The target is the beta subunit of a C-deglycosylation enzyme from Bacillota, or possibly one domain of it.

Target sequence: MFDAYLIKDGSFQNYEENGETAGFKVDVHIGEYRGCFLSLVRGYYVEVDGVEYPLETQKFEINNKAPRTFEEIAKAAWEHWDYDDYATLYVACPGGLAKGKHRLGLMQGLMTQYGWQAHDQEWIDNTPLPREMAGKQQEVYYFDVEI

Starting design, a 71-residue minibinder: MKSERSREFRRLYDKILEAAENNDEESLVYYLEEIYDAFHGDPDVSVYDVFLVLSKNFGKSKLVREFLARQ

Predicted starting complex, target first:
């Protein structure tokens, strides 16, 4: 139910850059009860058919701006991901994915907490990357998708 | 995106950045209080996330840490 809103149904597809298939993309929703500032969006754990796609392969498109790396997103301190908005996650994968069914695994890496005290700088400085948390501190959600 | 909300957050964020860069303690405290007041109770913006953004981007500022610790 909660996981059913994490991706927009039917949005999983290959994408092209300069006339060539450059990877795959999917529309994503924030997995919290409110929106989130973009600098608190660390990136995703991404797995397709058991193959991990690291953070460096990922870009994030939101707020009518071109897709940005998560390094660029981290600098967008004042920008907000509004609760009602989908964003698009782009994953570099030269040639894209084969036509047919795939198993997509996602874990959304957000730095949000209810009741968190703002002076917990050790936690902020030591927040693990999404790949370090996936399947350990945070659950990976799996989706049956088709290209 | 709500453009008025985003504009107000950006304005206050830029004022905090300017005050921190200039070591202007009075302005820094003033705008930290103002950004808290502007977003306290907002239905789509968590004040705790505002604090996280400030901590992440200004966490090396002793004044910012002291202000946030009092909240």
């Amino acid at each position: 139910m909660f996981d059913a809103y994490l991706i927009k149904d039917g949005s999983f597809q290959n994408y092209e850059e300069n006339g060539e298939t450059a990877g795959f993309k999917v529309d994503v929703h924030i997995g919290e009860y409110r929106g989130c500032f973009l600098s608190l969006v660390r990136g995703y754990y991404v797995e397709v058919d058991g193959v991990e796609y690291p953070l460096e392969t990922q870009k994030f498109e939101i707020n009518n701006k071109a897709p940005r790396t998560f390094e660029e997103i981290a600098k967008a301190a004042w920008e907000h991901w509004d609760y009602d908005d989908y964003a698009t996650l782009y994953v570099a994968c030269p040639g894209g994915l084969a036509k047919g069914k795939h198993r997509l695994g996602l874990m959304q890496g957000l730095m949000t907490q209810y009741g968190w005290q703002a002076h917990d700088q050790e936690w902020i400085d030591n927040t693990p990357l999404p790949r370090e948390m996936a399947g350990k501190q945070q659950e990976v959600y799996y989706f049956d998708v088709e290209i | 995106m709500k453009s008025e909300r985003s504009r107000e957050f950006r304005r206050l964020y830029d004022k905090i950045l300017e005050a921190a860069e200039n070591n202007d303690e009075e302005s820094l405290v003033y705008y930290l209080e103002e950004i808290y007041d502007a977003f306290h109770g907002d239905p789509d913006v968590s004040v705790y996330d505002v604090f996280l953004v400030l901590s992440k981007n200004f966490g090396k500022s002793k004044l910012v840490r002291e202000f946030l610790a009092r909240q």

The target's site runs from a loop region carrying Arg34, Phe37, Trp78 and His80 across to helical residues including Leu40, Met111 and Ile124. Every structure and binding effect here is a computational prediction, and none is measured.

## Mutant 1

Changing the binder's glutamate 18 to arginine, glutamate 33 to aspartate and serine 55 to valine is predicted to boost binding. Ser55 in helix 3 only grazes the target, whereas valine packs against its Ile124, a sensible hydrophobic pairing. The other two make no lasting contact, but credit cannot be apportioned. This becomes the working design.

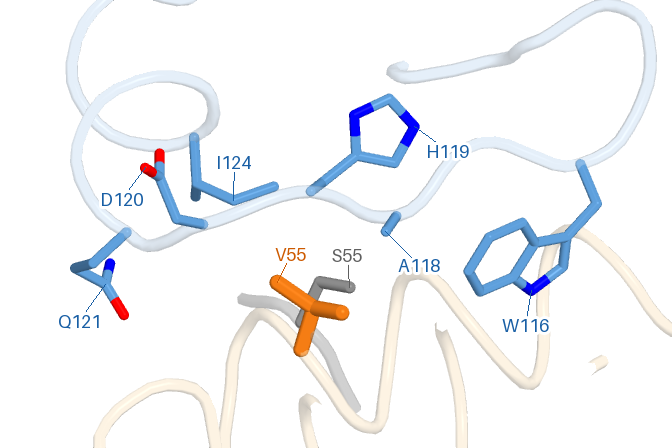
Serine 55 to valine near target Trp116, Gln121 and Ile124, with the old side chain gray, the new one orange and target residues blue. These views use one predicted model apiece and draw its polar contacts as dashes; the text goes by what most predictions agree on, which may be fewer bonds.

## Mutant 2

With phenylalanine 9 to tyrosine and leucine 52 to isoleucine, predicted binding is weaker. Tyr9 in helix 1 keeps the packing on target Phe37 and Trp78, while Ile52 in helix 3 trades target Trp123 for Thr112 and Ile124. Neither change clearly explains the loss, and both are dropped.

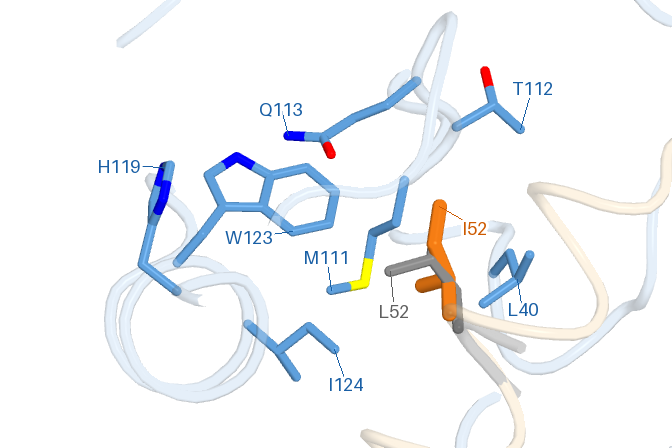
Leucine 52 to isoleucine among target Leu40, Thr112, Trp123 and Ile124.

## Mutant 3

Predicted binding is stronger with glutamate 4 to alanine and arginine 10 to lysine, both in helix 1. Position 4 makes no steady contact, and Lys10 lies against target Trp78 as arginine did. Binder Lys2 gains a salt bridge to target Asp85, so the benefit may be indirect. Both replacements stay.

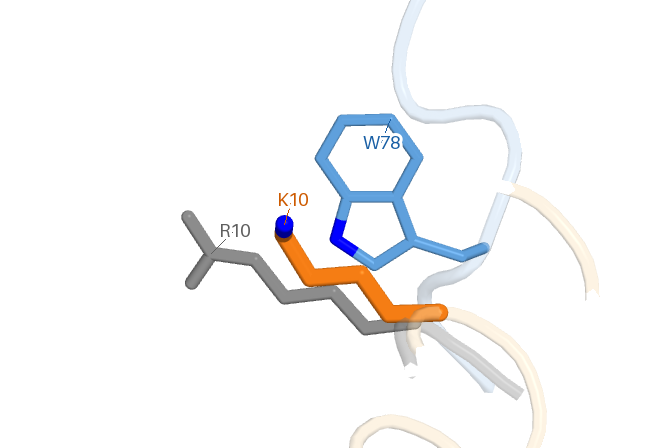
Arginine 10 to lysine beside target Trp78.

## Mutant 4

Aspartate 44 to glutamate is predicted to diminish binding greatly. In its loop, Asp44 hydrogen-bonds to target Gly35, His80 and Tyr83. Glutamate keeps some of this but loses the bonds made through its own backbone, and binder Arg5 loses its salt bridge to target Asp82. The extra methylene probably disturbs a close-fitting network in this pose, so aspartate stays.

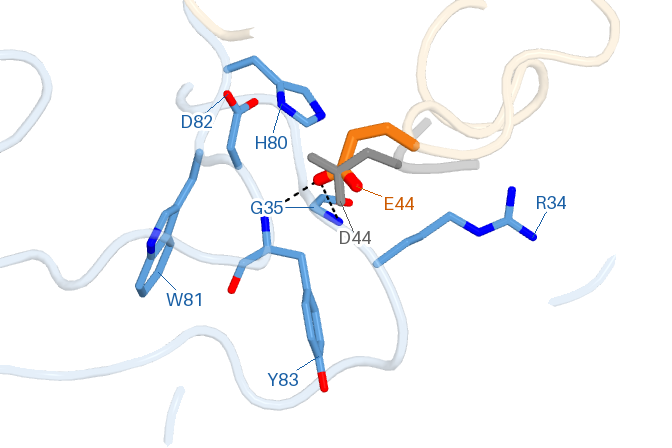
Aspartate 44 to glutamate among target Gly35, His80, Asp82 and Tyr83.

## Mutant 5

Alanine 38 to glutamate in helix 2 and phenylalanine 67 to tryptophan in helix 4 together give stronger predicted binding. Neither position holds a steady contact before or after, so their role is unexplained. The pose shifts, however, and binder Tyr13 now packs on target Phe37 and hydrogen-bonds to the Ala77 backbone. The working design takes both.

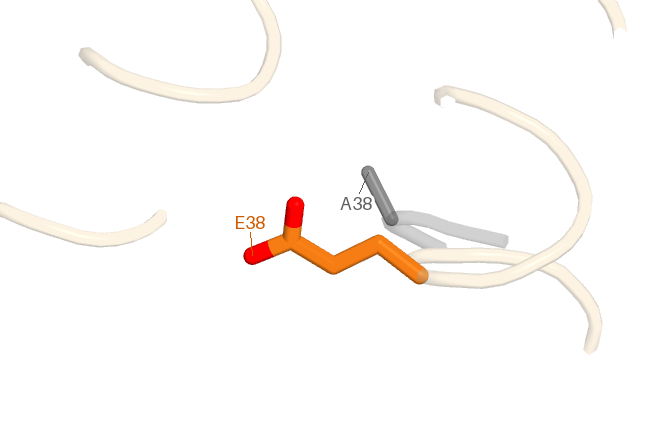
Alanine 38 to glutamate, with the old binder laid onto the new pose and no target residue close enough to draw.

## Mutant 6

Predicted binding is far weaker after lysine 10 to glutamine and lysine 56 to glutamate. Lys56 in helix 3 donates hydrogen bonds to the backbone of target Ser39 and Ala74, which a carboxylate cannot do. Glu56 pairs with target Arg42 instead, and the pose shifts. Position 10 loses only a marginal contact with target Trp78, making Glu56 the likelier cause. Both lysines remain.

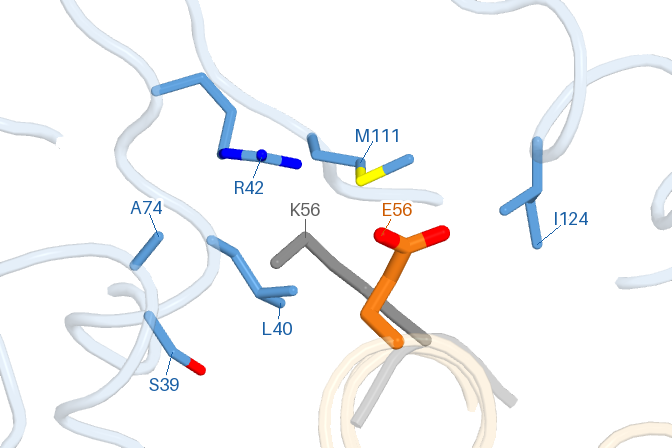
Lysine 56 to glutamate near target Ser39, Arg42 and Ala74.

## Mutant 7

Leucine 52 to isoleucine, now alone, leaves predicted binding essentially unchanged. Isoleucine holds on to target Leu40 and exchanges Ala118 for Thr112, Gln113 and Trp123. This patch seems to accept either isomer, and the working design keeps leucine.

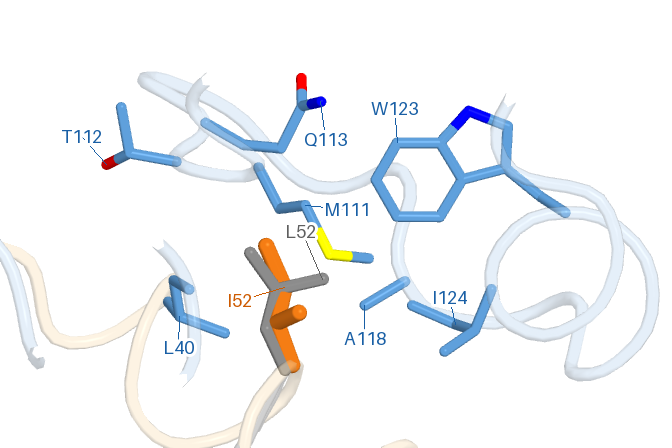
Leucine 52 to isoleucine among target Leu40, Thr112, Ala118 and Trp123.

## Mutant 8

Aspartate 44 to glutamate, made in the current working design, is predicted to boost binding. Either residue now only brushes target Arg34, so the contacts do not explain the gain. The network disturbed in mutant 4 is already gone, which probably removes the earlier penalty. Glu44 is carried forward.

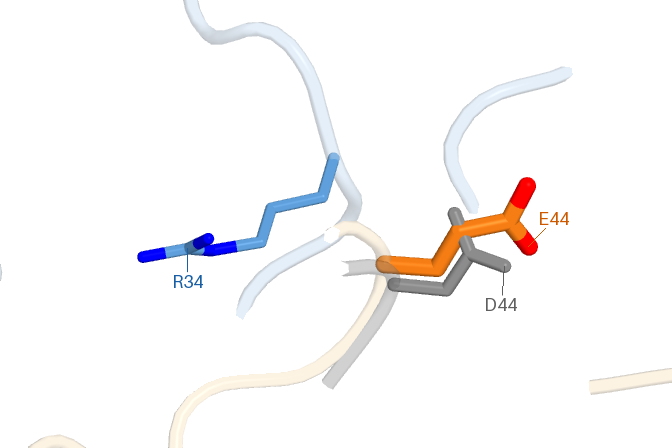
Aspartate 44 to glutamate beside target Arg34.

## Mutant 9

For glutamate 21 to lysine in helix 1, predicted binding is weaker. Lysine packs on target Trp78, which glutamate hardly reached, but binder Asp14 and Arg18 lose their hold on that ring. The new contact may come at their expense, and Glu21 stays.

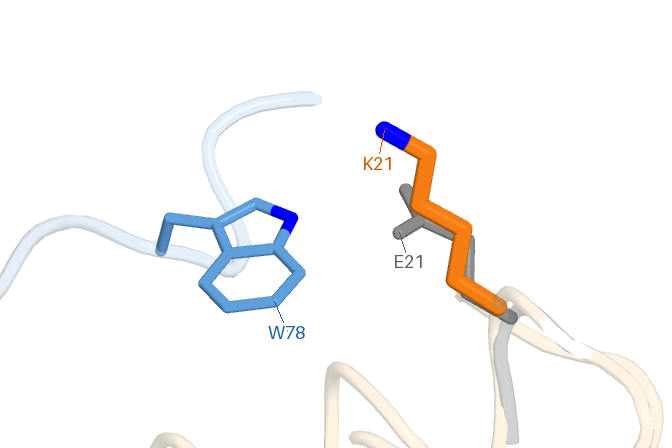
Glutamate 21 to lysine beside target Trp78.

## Mutant 10

Leucine 17 to isoleucine with valine 45 to isoleucine is predicted to diminish binding. Leu17 in helix 1 covers target Ala77 and Trp78, while isoleucine, branched nearer the backbone, reaches only Trp78. Loop position 45 stays marginal to target Arg34, so lost packing at 17 is the more plausible cause. Neither is kept.

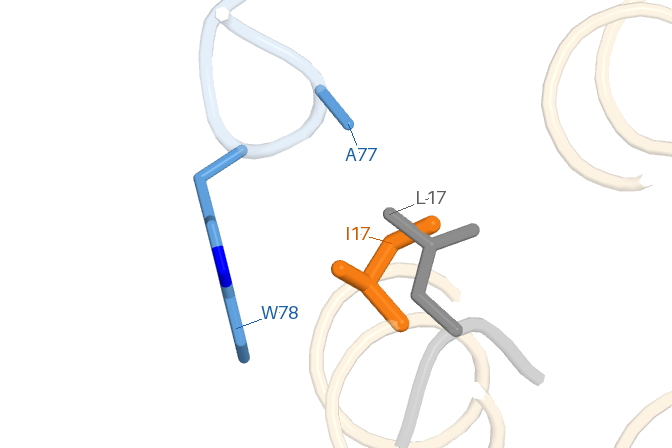
Leucine 17 to isoleucine beside target Ala77 and Trp78.

## Mutant 11

Methionine 1 to histidine, serine 61 to glutamate and arginine 65 to tyrosine jointly give weaker predicted binding. The N-terminal residue lets go of target His80 and Asp82. In helix 4, position 61 moves from target Gln121 to Asp120, bringing two acids together. Tyr65 gains packing on target Ala118 and His119, apparently too little to compensate, and all three are dropped.

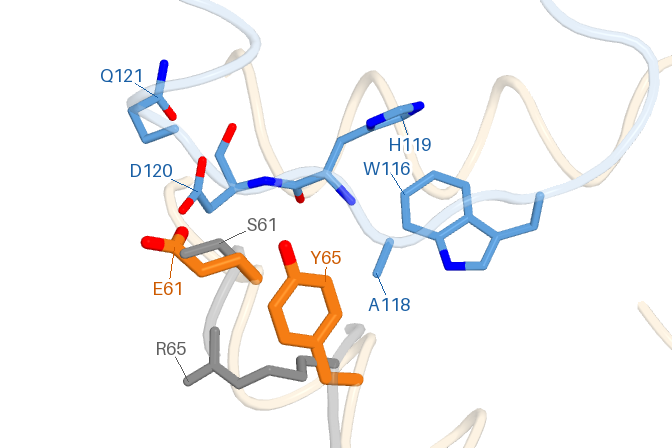
Serine 61 to glutamate and arginine 65 to tyrosine near target His119, Asp120 and Gln121.

## Mutant 12

Valine 53 to isoleucine makes predicted binding much weaker. This helix 3 position sits on target Leu40, and isoleucine also reaches Phe37. Yet binder Leu52 loses target Thr112 and binder Ser61 loses target Gln121, as though the added methyl group props the surfaces apart. Valine stays.

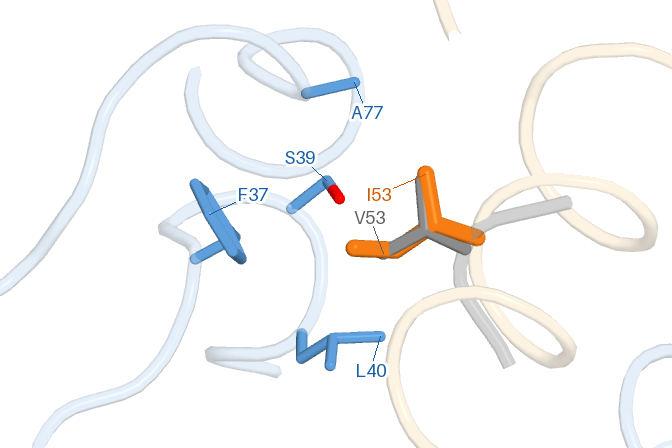
Valine 53 to isoleucine beside target Phe37 and Leu40.

## Mutant 13

Combining glutamate 21 to aspartate, valine 53 to isoleucine and lysine 60 to glutamine is predicted to diminish binding. Ile53 again reaches target Phe37, with the same two losses nearby. Asp21 and Gln60, the latter in helix 4, make no steady contact, so it is unclear why the penalty is smaller than for Ile53 alone. None is adopted.

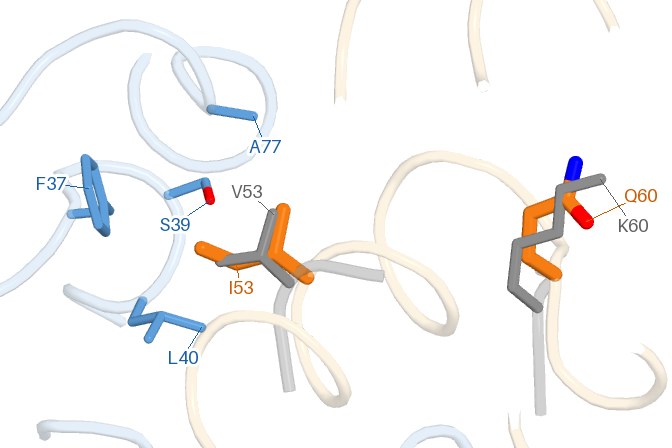
Valine 53 to isoleucine and lysine 60 to glutamine, shown with target Phe37 and Leu40.

## Mutant 14

Arginine 18 to glutamate, restoring the starting residue, is predicted to diminish binding sharply. By now Arg18 in helix 1 rests on target Trp78, plausibly through a cation–π interaction. Glutamate loses that contact, the pose shifts, and binder Tyr13 leaves target Phe37. Arginine is retained.

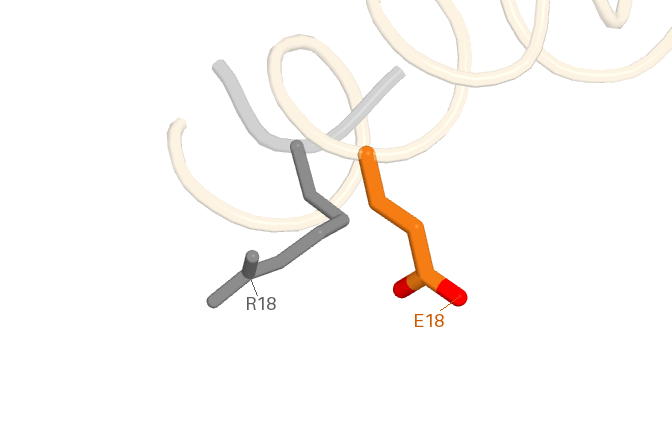
Arginine 18 to glutamate, with the old binder laid onto the new pose and no target residue within drawing range.

## Mutant 15

Predicted binding is much weaker with tyrosine 13 to phenylalanine, leucine 52 to valine and valine 55 to glutamine. Phe13 lacks the hydroxyl to bond to the target's Ala77 backbone, and the shorter Val52 keeps target Leu40 but loses Thr112 and Ala118. Gln55 adds hydrogen bonds to target Gln121 and Asp125. The effects cannot be separated, and the set is discarded.

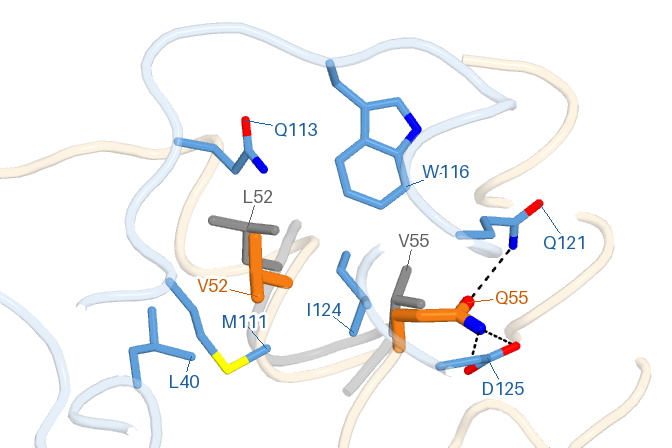
Leucine 52 to valine and valine 55 to glutamine near target Leu40, Gln121 and Asp125.

## Mutant 16

Glutamate 44 to tyrosine, aspartate 49 to arginine and leucine 52 to tyrosine are together predicted to diminish binding greatly. Tyr44 remains peripheral. Arg49 in helix 3 gains a salt bridge to target Glu32 and broader packing, but Tyr52 retains only target Leu40. Two bulky residues a turn apart may crowd this face. The working design stands.

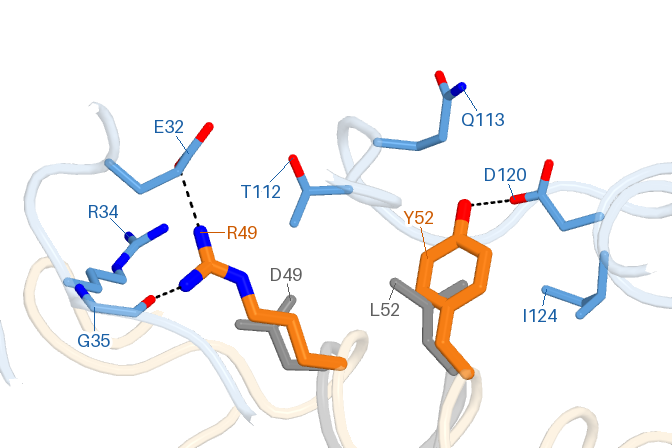
Leucine 52 to tyrosine and aspartate 49 to arginine near target Glu32, Gly35 and Thr112.

## Mutant 17

With leucine 17 to phenylalanine and leucine 52 to valine, predicted binding is far weaker. Phe17 still covers target Ala77 and Trp78, but binder Asp14 and Arg18 lose Trp78, perhaps displaced by the larger ring. Val52 again gives up target Thr112 and Ala118. Either could be responsible, and neither is kept.

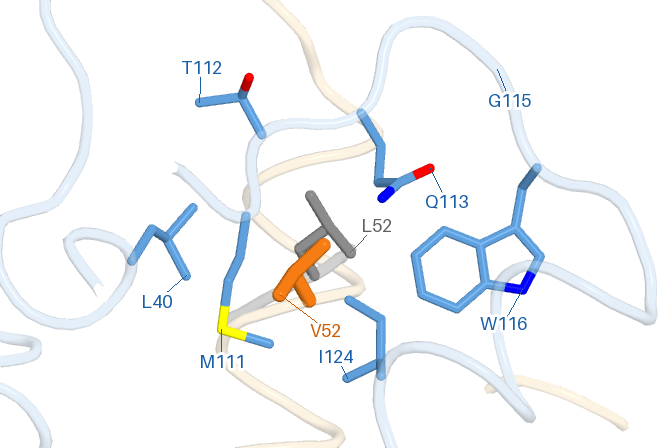
Leucine 52 to valine among target Leu40, Thr112, Gln113 and Ile124.

## What the target wants

The best design is mutant 8, with a confidently modelled interface and far stronger predicted binding than the start. It carries Ala4, Lys10, Arg18, Asp33, Glu38, Glu44, Val55 and Trp67.

Final sequence: MKSARSREFKRLYDKILRAAENNDEESLVYYLDEIYDEFHGDPEVSVYDVFLVLVKNFGKSKLVREWLARQ

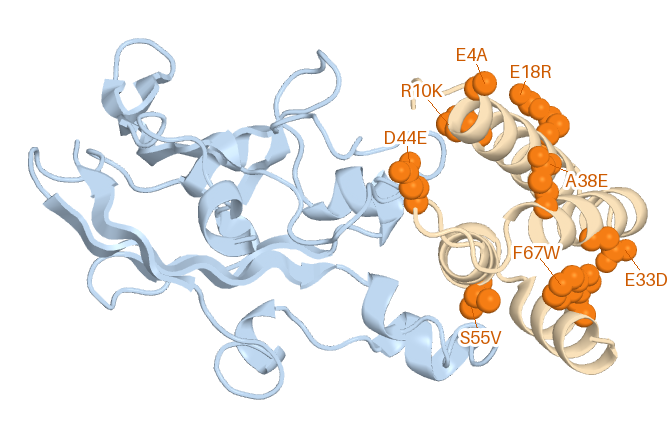
The final complex, with the target pale blue, the binder pale orange and side chains that differ from the start as orange spheres.

The predictions favor a binder whose helix 1 covers target Phe37, Ala77 and Trp78. That means aromatics at 9 and 13, with tyrosine supplying a hydrogen bond at 13, plus lysine at 10, leucine at 17 and arginine at 18.

On helix 3 they favor modest aliphatic side chains: leucine or isoleucine at 52 and valine at 53 against target Leu40, and valine at 55 against target Ile124. Hydrogen-bond donors, Lys56 and Asn57, serve the target's Ser39 and Ala74.

They disfavor glutamate at 18, lysine at 21 and isoleucine at 53. Glutamate at 56 and valine or tyrosine at 52 also look unfavorable, though they appear only in combinations. Position 44 depends on the pose, and extra contacts are worth little when neighboring ones are lost.